Side-chain changes in a minibinder for the cyclin-dependent kinases regulatory subunit

The starting design was a 79-residue minibinder with three helices and a long acidic loop, lying across the strands and neighbouring loops of its target, the cyclin-dependent kinases regulatory subunit. Nothing was measured in a lab, so all structures and outcomes here are computed predictions.

Target sequence: MSQIQYSEKYFDDVYEYRHVKLPPEIAKLLPKNRLLTENEWRALGVQQSRGWVHYAIHRPEPHIMLFRRQLSSQQINQQHQTLGHAQQVQAAPSQPVN

Starting binder sequence: SAEKRRKAYIKLFKKKEPKKYRRMYLQVLRRIENGGAAEEDEDAAAASGGSEEALYMSLYIIAYHALQGYEDEIEQLLQ

The predicted pose of the binder on its target:
Amino acid sequence: MSQIQYSEKYFDDVYEYRHVKLPPEIAKLLPKNRLLTENEWRALGVQQSRGWVHYAIHRPEPHIMLFRRQLSSQQINQQHQTLGHAQQVQAAPSQPVN
Amino acid sequence: SAEKRRKAYIKLFKKKEPKKYRRMYLQVLRRIENGGAAEEDEDAAAASGGSEEALYMSLYIIAYHALQGYEDEIEQLLQ
């Protein structure tokens, strides 16, 4: 029986990303040209931790779902400290309000 | 045809060298070059995510997103 396949993660400065490949019988249930909510993709059987967002549709092969999740402050700090050097981070002006 | 499309996006990404997504592209490329070493993952995907096929697909997906707006050039490569 075909299983849902989950890729390894990759990331930029803000998000981590992955793709999830649906087997044909589940892919039939995928709404056309629409991003799914967390409840909707969990109902398809996709099992992954909180925070993942279905952020884009891969139109040539729609059974491949594209997910991203915002990096935690801890992950962002680890990236900055791993370099231990001059950083090319463009500071975002958005600061959370207390 | 899907394979041809994937190759076309990767080829065009190498030619255009877009600044957006370039870091992610190089991350995945480096893993492919290193033989696809698996990483620990808290999700169910950890055991299945290390295949070369999955990494190649990730490389293609990054190129696809980086090249939004270049569909005409991609179609020329496919023809």

The binder's third helix lay over target Tyr10, His19, His58, Ile64 and Leu66. Its second helix rested Met24 against target Tyr10, Phe11, Asp12 and Tyr17, while its first reached target Pro60 and Glu61. In the long loop, binder Asp41, Glu42 and Asp43 between them formed salt bridges with target Lys9, Arg18 and Arg69. Each candidate carried binder substitutions made on the working design, meaning the best one up to that point.

The first candidate changed Ala38 to Val, Gly50 to Phe and Ile61 to Leu. The two loop residues had grazed target Glu8, while Ile61, in the third helix, had packed against target His19 and Leu66. This form was predicted to perform worse than the start. It could not be placed reliably on the target, so no contacts explained the loss.

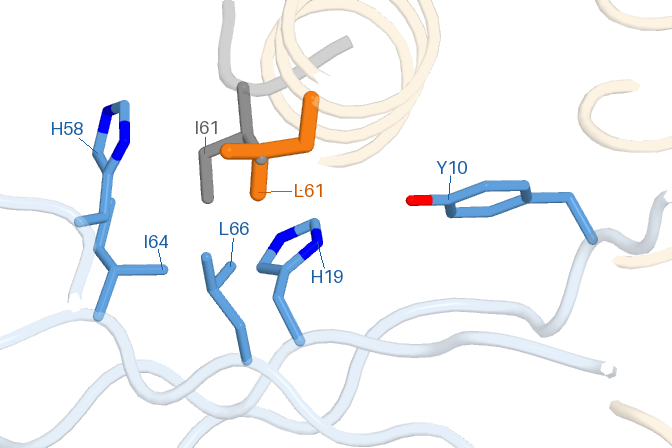
Ile61 to Leu near target His19 and Leu66, with the old side chain gray, the new one orange and target residues blue. These views use one predicted model apiece and draw its polar contacts as dashes; the text follows the consensus of the predictions, so the two can differ.

The second candidate changed Ala46 to Arg and Ala47 to Val in the long loop, where neither alanine had a steady contact. With both in place, the binder was expected to bind better, and it became the working design. Arg46 lay against target Tyr6 and Gln47, hydrogen bonding to the latter's backbone, and Val47 met target Glu8. The larger side chains probably reached surface that alanine could not.

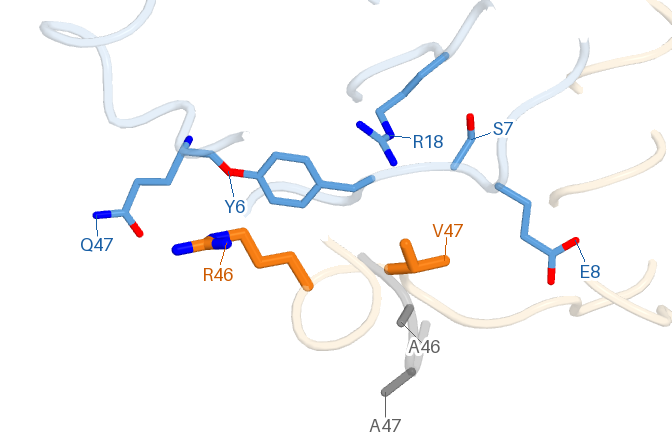
Ala46 to Arg and Ala47 to Val near target Tyr6, Glu8 and Gln47, with the old binder overlaid on the new pose.

Next came Tyr60 to His in the third helix, where the tyrosine had packed against and hydrogen bonded to target His58. The result was a stronger predicted hit and was kept. Binder His60 made the same contacts, leaving the gain unexplained, though the smaller ring may have fitted more easily.

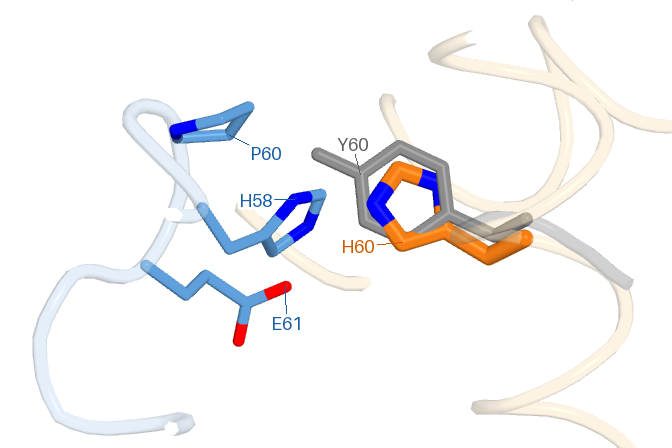
Tyr60 to His beside target His58, Pro60 and Glu61.

The fourth candidate combined Arg6 to Leu with Tyr64 to Pro. Arg6, in the first helix, had formed a salt bridge with target Glu61, and Tyr64, in the third, had leaned on target His58 and Pro60. The modelled grip loosened greatly, and no dependable pose emerged. Leucine cannot form a salt bridge and proline tends to break helices, so either could have been responsible.

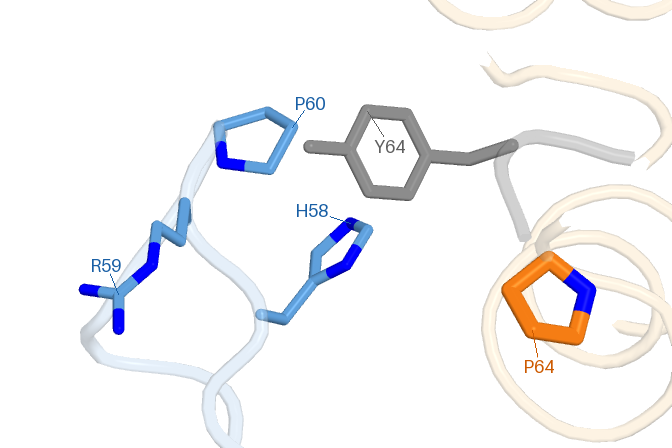
Tyr64 to Pro, laid onto the earlier design's pose, near target His58, Arg59 and Pro60.

The fifth changed Ala54 to Tyr and Tyr64 to Lys, both in the third helix. Ala54 had brushed target His19, and Tyr64 had covered target His58 and Pro60. The predicted consequence was much weaker binding. Tyr54 only grazed target Gln5, and Lys64 scarcely reached target His58. Losing the ring at binder position 64 would fit both this result and the proline one, but neither substitution was tried alone.

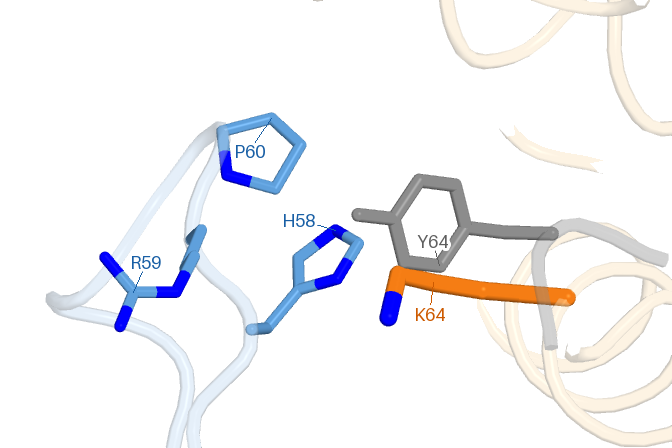
Tyr64 to Lys near target His58, Arg59 and Pro60.

Back in the long loop, the sixth candidate changed Asp43 to Thr and Val47 to Arg. Asp43 had a salt bridge to target Arg18 and hydrogen bonds to target Ser49, while Val47 touched target Glu8. In the prediction, this form performed far worse than the working design. The pose moved, Thr43 held no steady contact, and Arg47 just skimmed target Tyr6. Removing a well-connected carboxylate seemed the likelier cause.

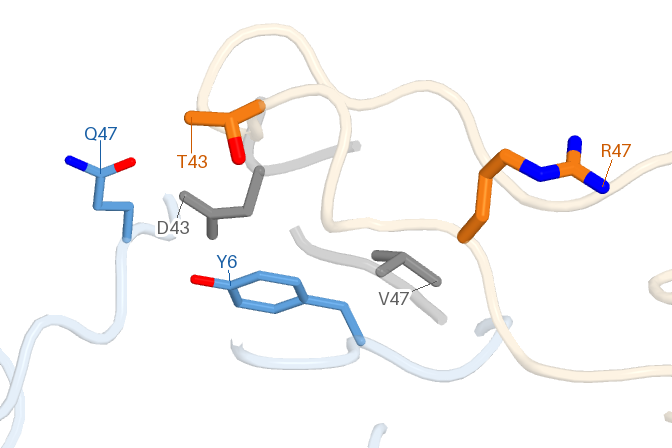
Asp43 to Thr and Val47 to Arg near target Tyr6 and Gln47, with the old binder overlaid on the new pose.

The seventh changed Glu17 to Phe in the loop after the first helix, where the glutamate had no steady target partner. This binder was expected to bind far worse. Phe17 reached Gln95 in the target's tail, while binder Met24 lost target Tyr10 and Tyr17. An exposed aromatic ring may have favored an arrangement that seated the second helix less well.

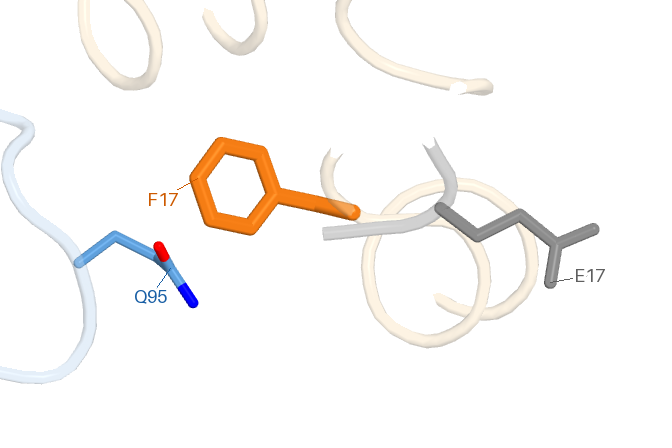
Glu17 to Phe near target Gln95, with the old binder overlaid on the new pose.

The eighth changed Arg46 to Leu and Ser48 to Asn in the long loop. Arg46 had contacted target Tyr6 and Gln47, and Ser48 had paired backbone to backbone with target Tyr6. This was a stronger computed hit and became the working design. Leu46 lost arginine's hydrogen bond but packed against target Tyr6, Gln47 and Gln48. Asn48 kept the pairing, touched target Gln5 and added hydrogen bonds to the backbone of target Ile4 and Tyr6. Those may have anchored the loop, although the two effects were not separated.

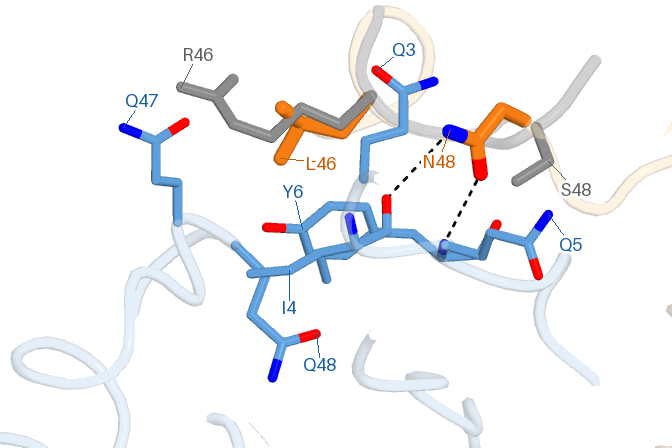
Arg46 to Leu and Ser48 to Asn near target Ile4, Gln5, Tyr6, Gln47 and Gln48.

The ninth paired Glu17 to Phe with Lys20 to Phe, replacing two loop residues without steady target contacts. The predicted grip loosened sharply. Neither ring found a lasting partner, and binder Met24 lost target Asp12 and Tyr17, again suggesting an indirect cost to the second helix.

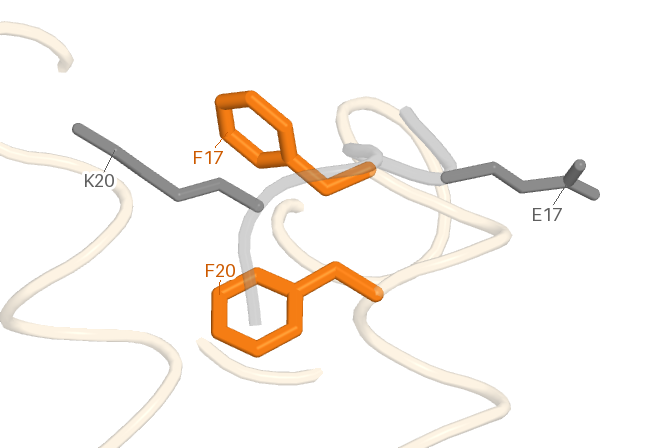
Glu17 to Phe and Lys20 to Phe, with the old binder overlaid on the new pose and no target residue close enough to draw.

The tenth changed Arg6 to His and Ser58 to His. Arg6 had paired with target Glu61, while Ser58, in the third helix, had touched target Tyr10 and hydrogen bonded to target His19. The computed consequence was greatly weakened binding. Binder His6 made a hydrogen bond in place of the salt bridge, and binder His58 kept serine's partners while reaching the backbone of target Glu8. Lost charge or crowding was possible, but the contacts gave no clear explanation.

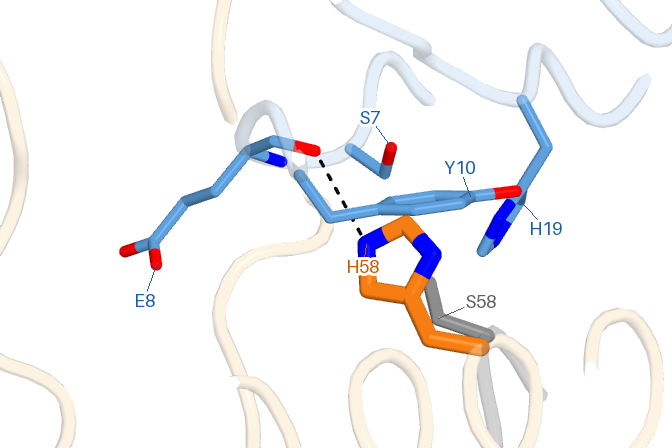
Binder Ser58 to His near target Glu8, Tyr10 and His19.

The eleventh changed Leu46 to Arg, Ser58 to Thr and His65 to Met. Leu46 had lain against target Tyr6, Gln47 and Gln48, Ser58 against target Tyr10 and His19, and His65, farther along the third helix, against target Leu66. This form was predicted to perform better, and all three were carried forward. Arg46 regained its hydrogen bond to the target Gln47 backbone, Thr58 packed against both target rings without serine's hydrogen bond, and Met65 only brushed target Tyr55, Ala56 and Leu66. Threonine's extra methyl may have filled a small gap, but no single substitution could be credited.

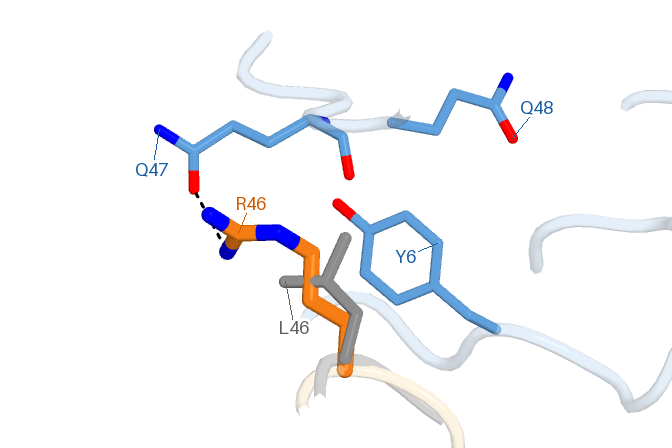
Leu46 to Arg near target Tyr6, Gln47 and Gln48.

The twelfth changed Lys20 to Phe and Gly36 to Ala, at loop positions with no consistent hold on the target. With these in place, the binder was expected to bind worse. Neither new residue gained a steady partner, so the contacts left the loss unexplained.

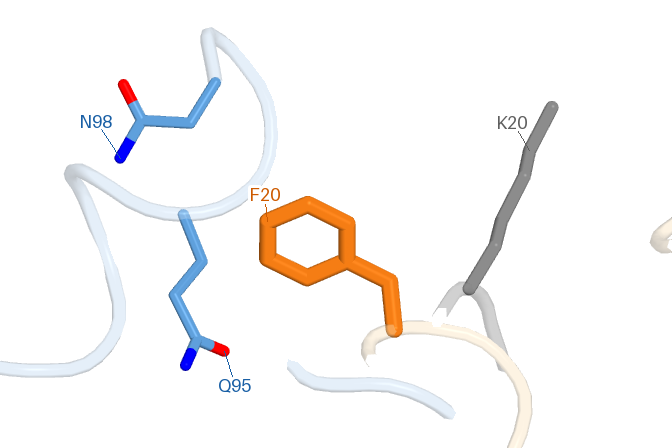
Lys20 to Phe with target Gln95 and Asn98, the old binder overlaid on the new pose.

The thirteenth joined Lys20 to Phe with Ile61 to Val. Only the isoleucine had steady partners, target His19 and Leu66. The result was a weaker predicted hit. Phe20 met target Gln90, and Val61 kept target His19 but lost Leu66. The shorter side chain may have filled that site less well, though the phenylalanine could also have been to blame.

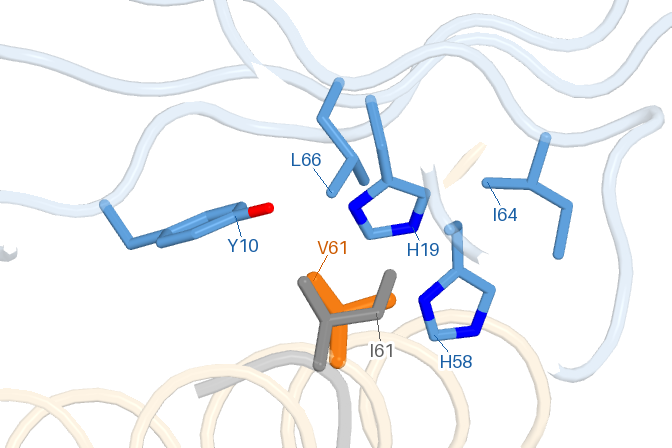
Ile61 to Val near target His19, Ile64 and Leu66.

The fourteenth changed Val28 to Tyr in the second helix, where valine had lightly touched target Tyr10. The modelled grip loosened. Tyr28 made no stable contact, the binder shifted, and its Met24 lost target Tyr10, Phe11 and Tyr17. The ring was probably too bulky to let the helix sit as before.

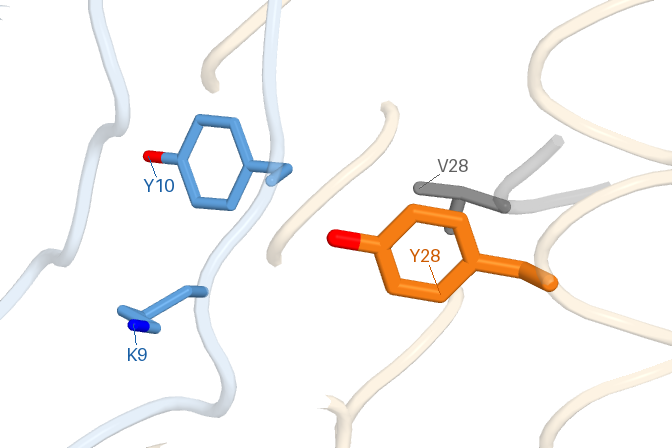
Val28 to Tyr near target Lys9 and Tyr10, with the old binder overlaid on the new pose.

The fifteenth combined Glu17 to Phe and Lys20 to Phe with Arg22 to Lys in the second helix. None of the old residues had steadily engaged the target. Much weaker binding was the predicted consequence. Of the three, only Phe20 even grazed the target, at Ala92. The pose changed, and binder Ala2, Arg5 and Met24 lost contacts, suggesting that the first two helices had been unsettled.

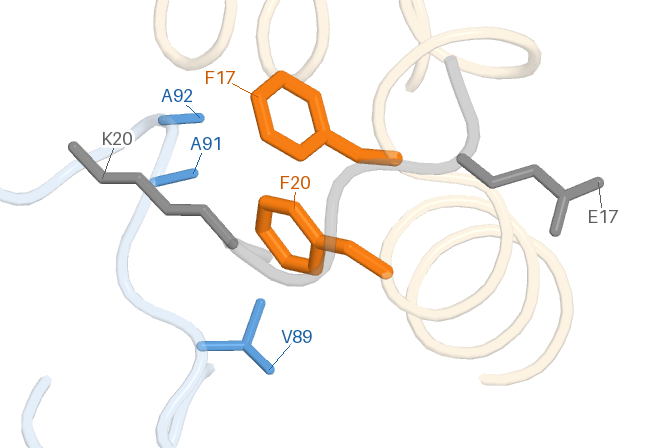
Glu17 to Phe and Lys20 to Phe with target Val89, Ala91 and Ala92, the old binder overlaid on the new pose.

The sixteenth changed Phe13 to Leu in the first helix, along with Lys20 to Phe and Ile61 to Val. Only Ile61 had lasting contacts, with target His19 and Leu66. This form was predicted to perform far worse. Leu13 found no steady partner, Phe20 met target Val89, and Val61 kept both of isoleucine's contacts. The cost may have arisen elsewhere, since binder Arg23 lost its salt bridge to target Asp13 and binder Met24 lost target Tyr10.

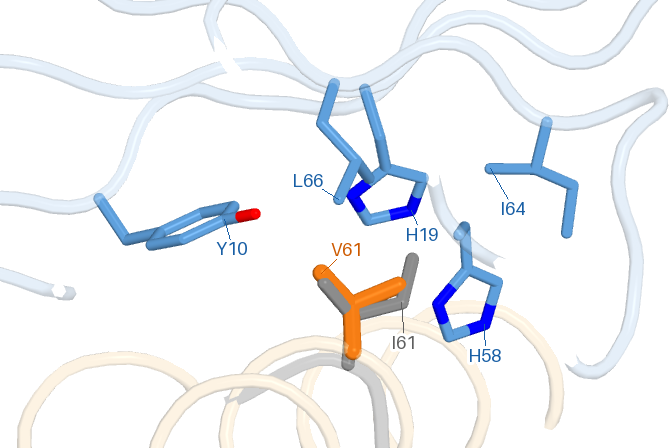
Ile61 to Val among target Tyr10, His19, His58, Ile64 and Leu66.

The best design overall was the eleventh candidate, predicted to be far better than the start and to form a confidently modelled interface. It carried Ala46 to Arg, Ala47 to Val, Ser48 to Asn, Ser58 to Thr, Tyr60 to His and His65 to Met.

Final binder sequence: SAEKRRKAYIKLFKKKEPKKYRRMYLQVLRRIENGGAAEEDEDAARVNGGSEEALYMTLHIIAYMALQGYEDEIEQLLQ

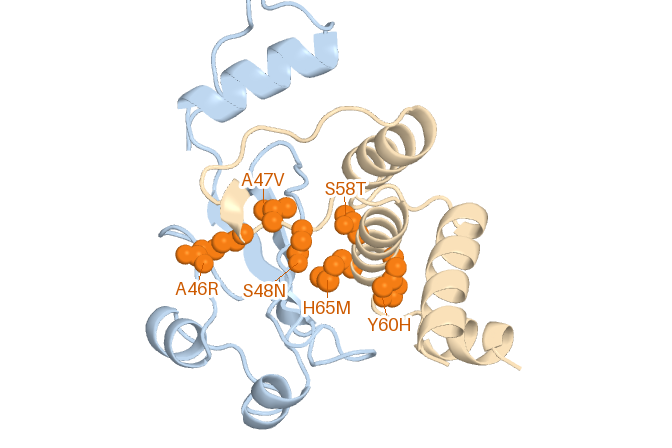
The final complex, with the target pale blue, the binder pale orange and side chains that differ from the start as orange spheres.

For this target, the predictions favored a third helix presenting Met57, Thr58, Ile61 and Ile62 to the largely nonpolar patch of target Tyr10, His19, Ile64 and Leu66, with the rings of binder His60 and Tyr64 against target His58. Binder Met24 covered the target's aromatic cluster, and binder Arg6, Arg23 and Arg31 met the surrounding acids. In the long loop, the favored designs kept acids at binder positions 41 to 43, facing target Arg18, Ser49 and Arg69. They added arginine or leucine at binder position 46, valine at 47 and a backbone-bonding asparagine at 48.

The predictions argued most directly against phenylalanine at binder position 17 and tyrosine at 28, each tried alone. On evidence from combinations only, they also disfavored phenylalanine at binder position 20, histidine at 58, and replacing binder Arg6, Asp43, Ile61 or Tyr64. New contacts with the target's C-terminal tail never came with a predicted gain.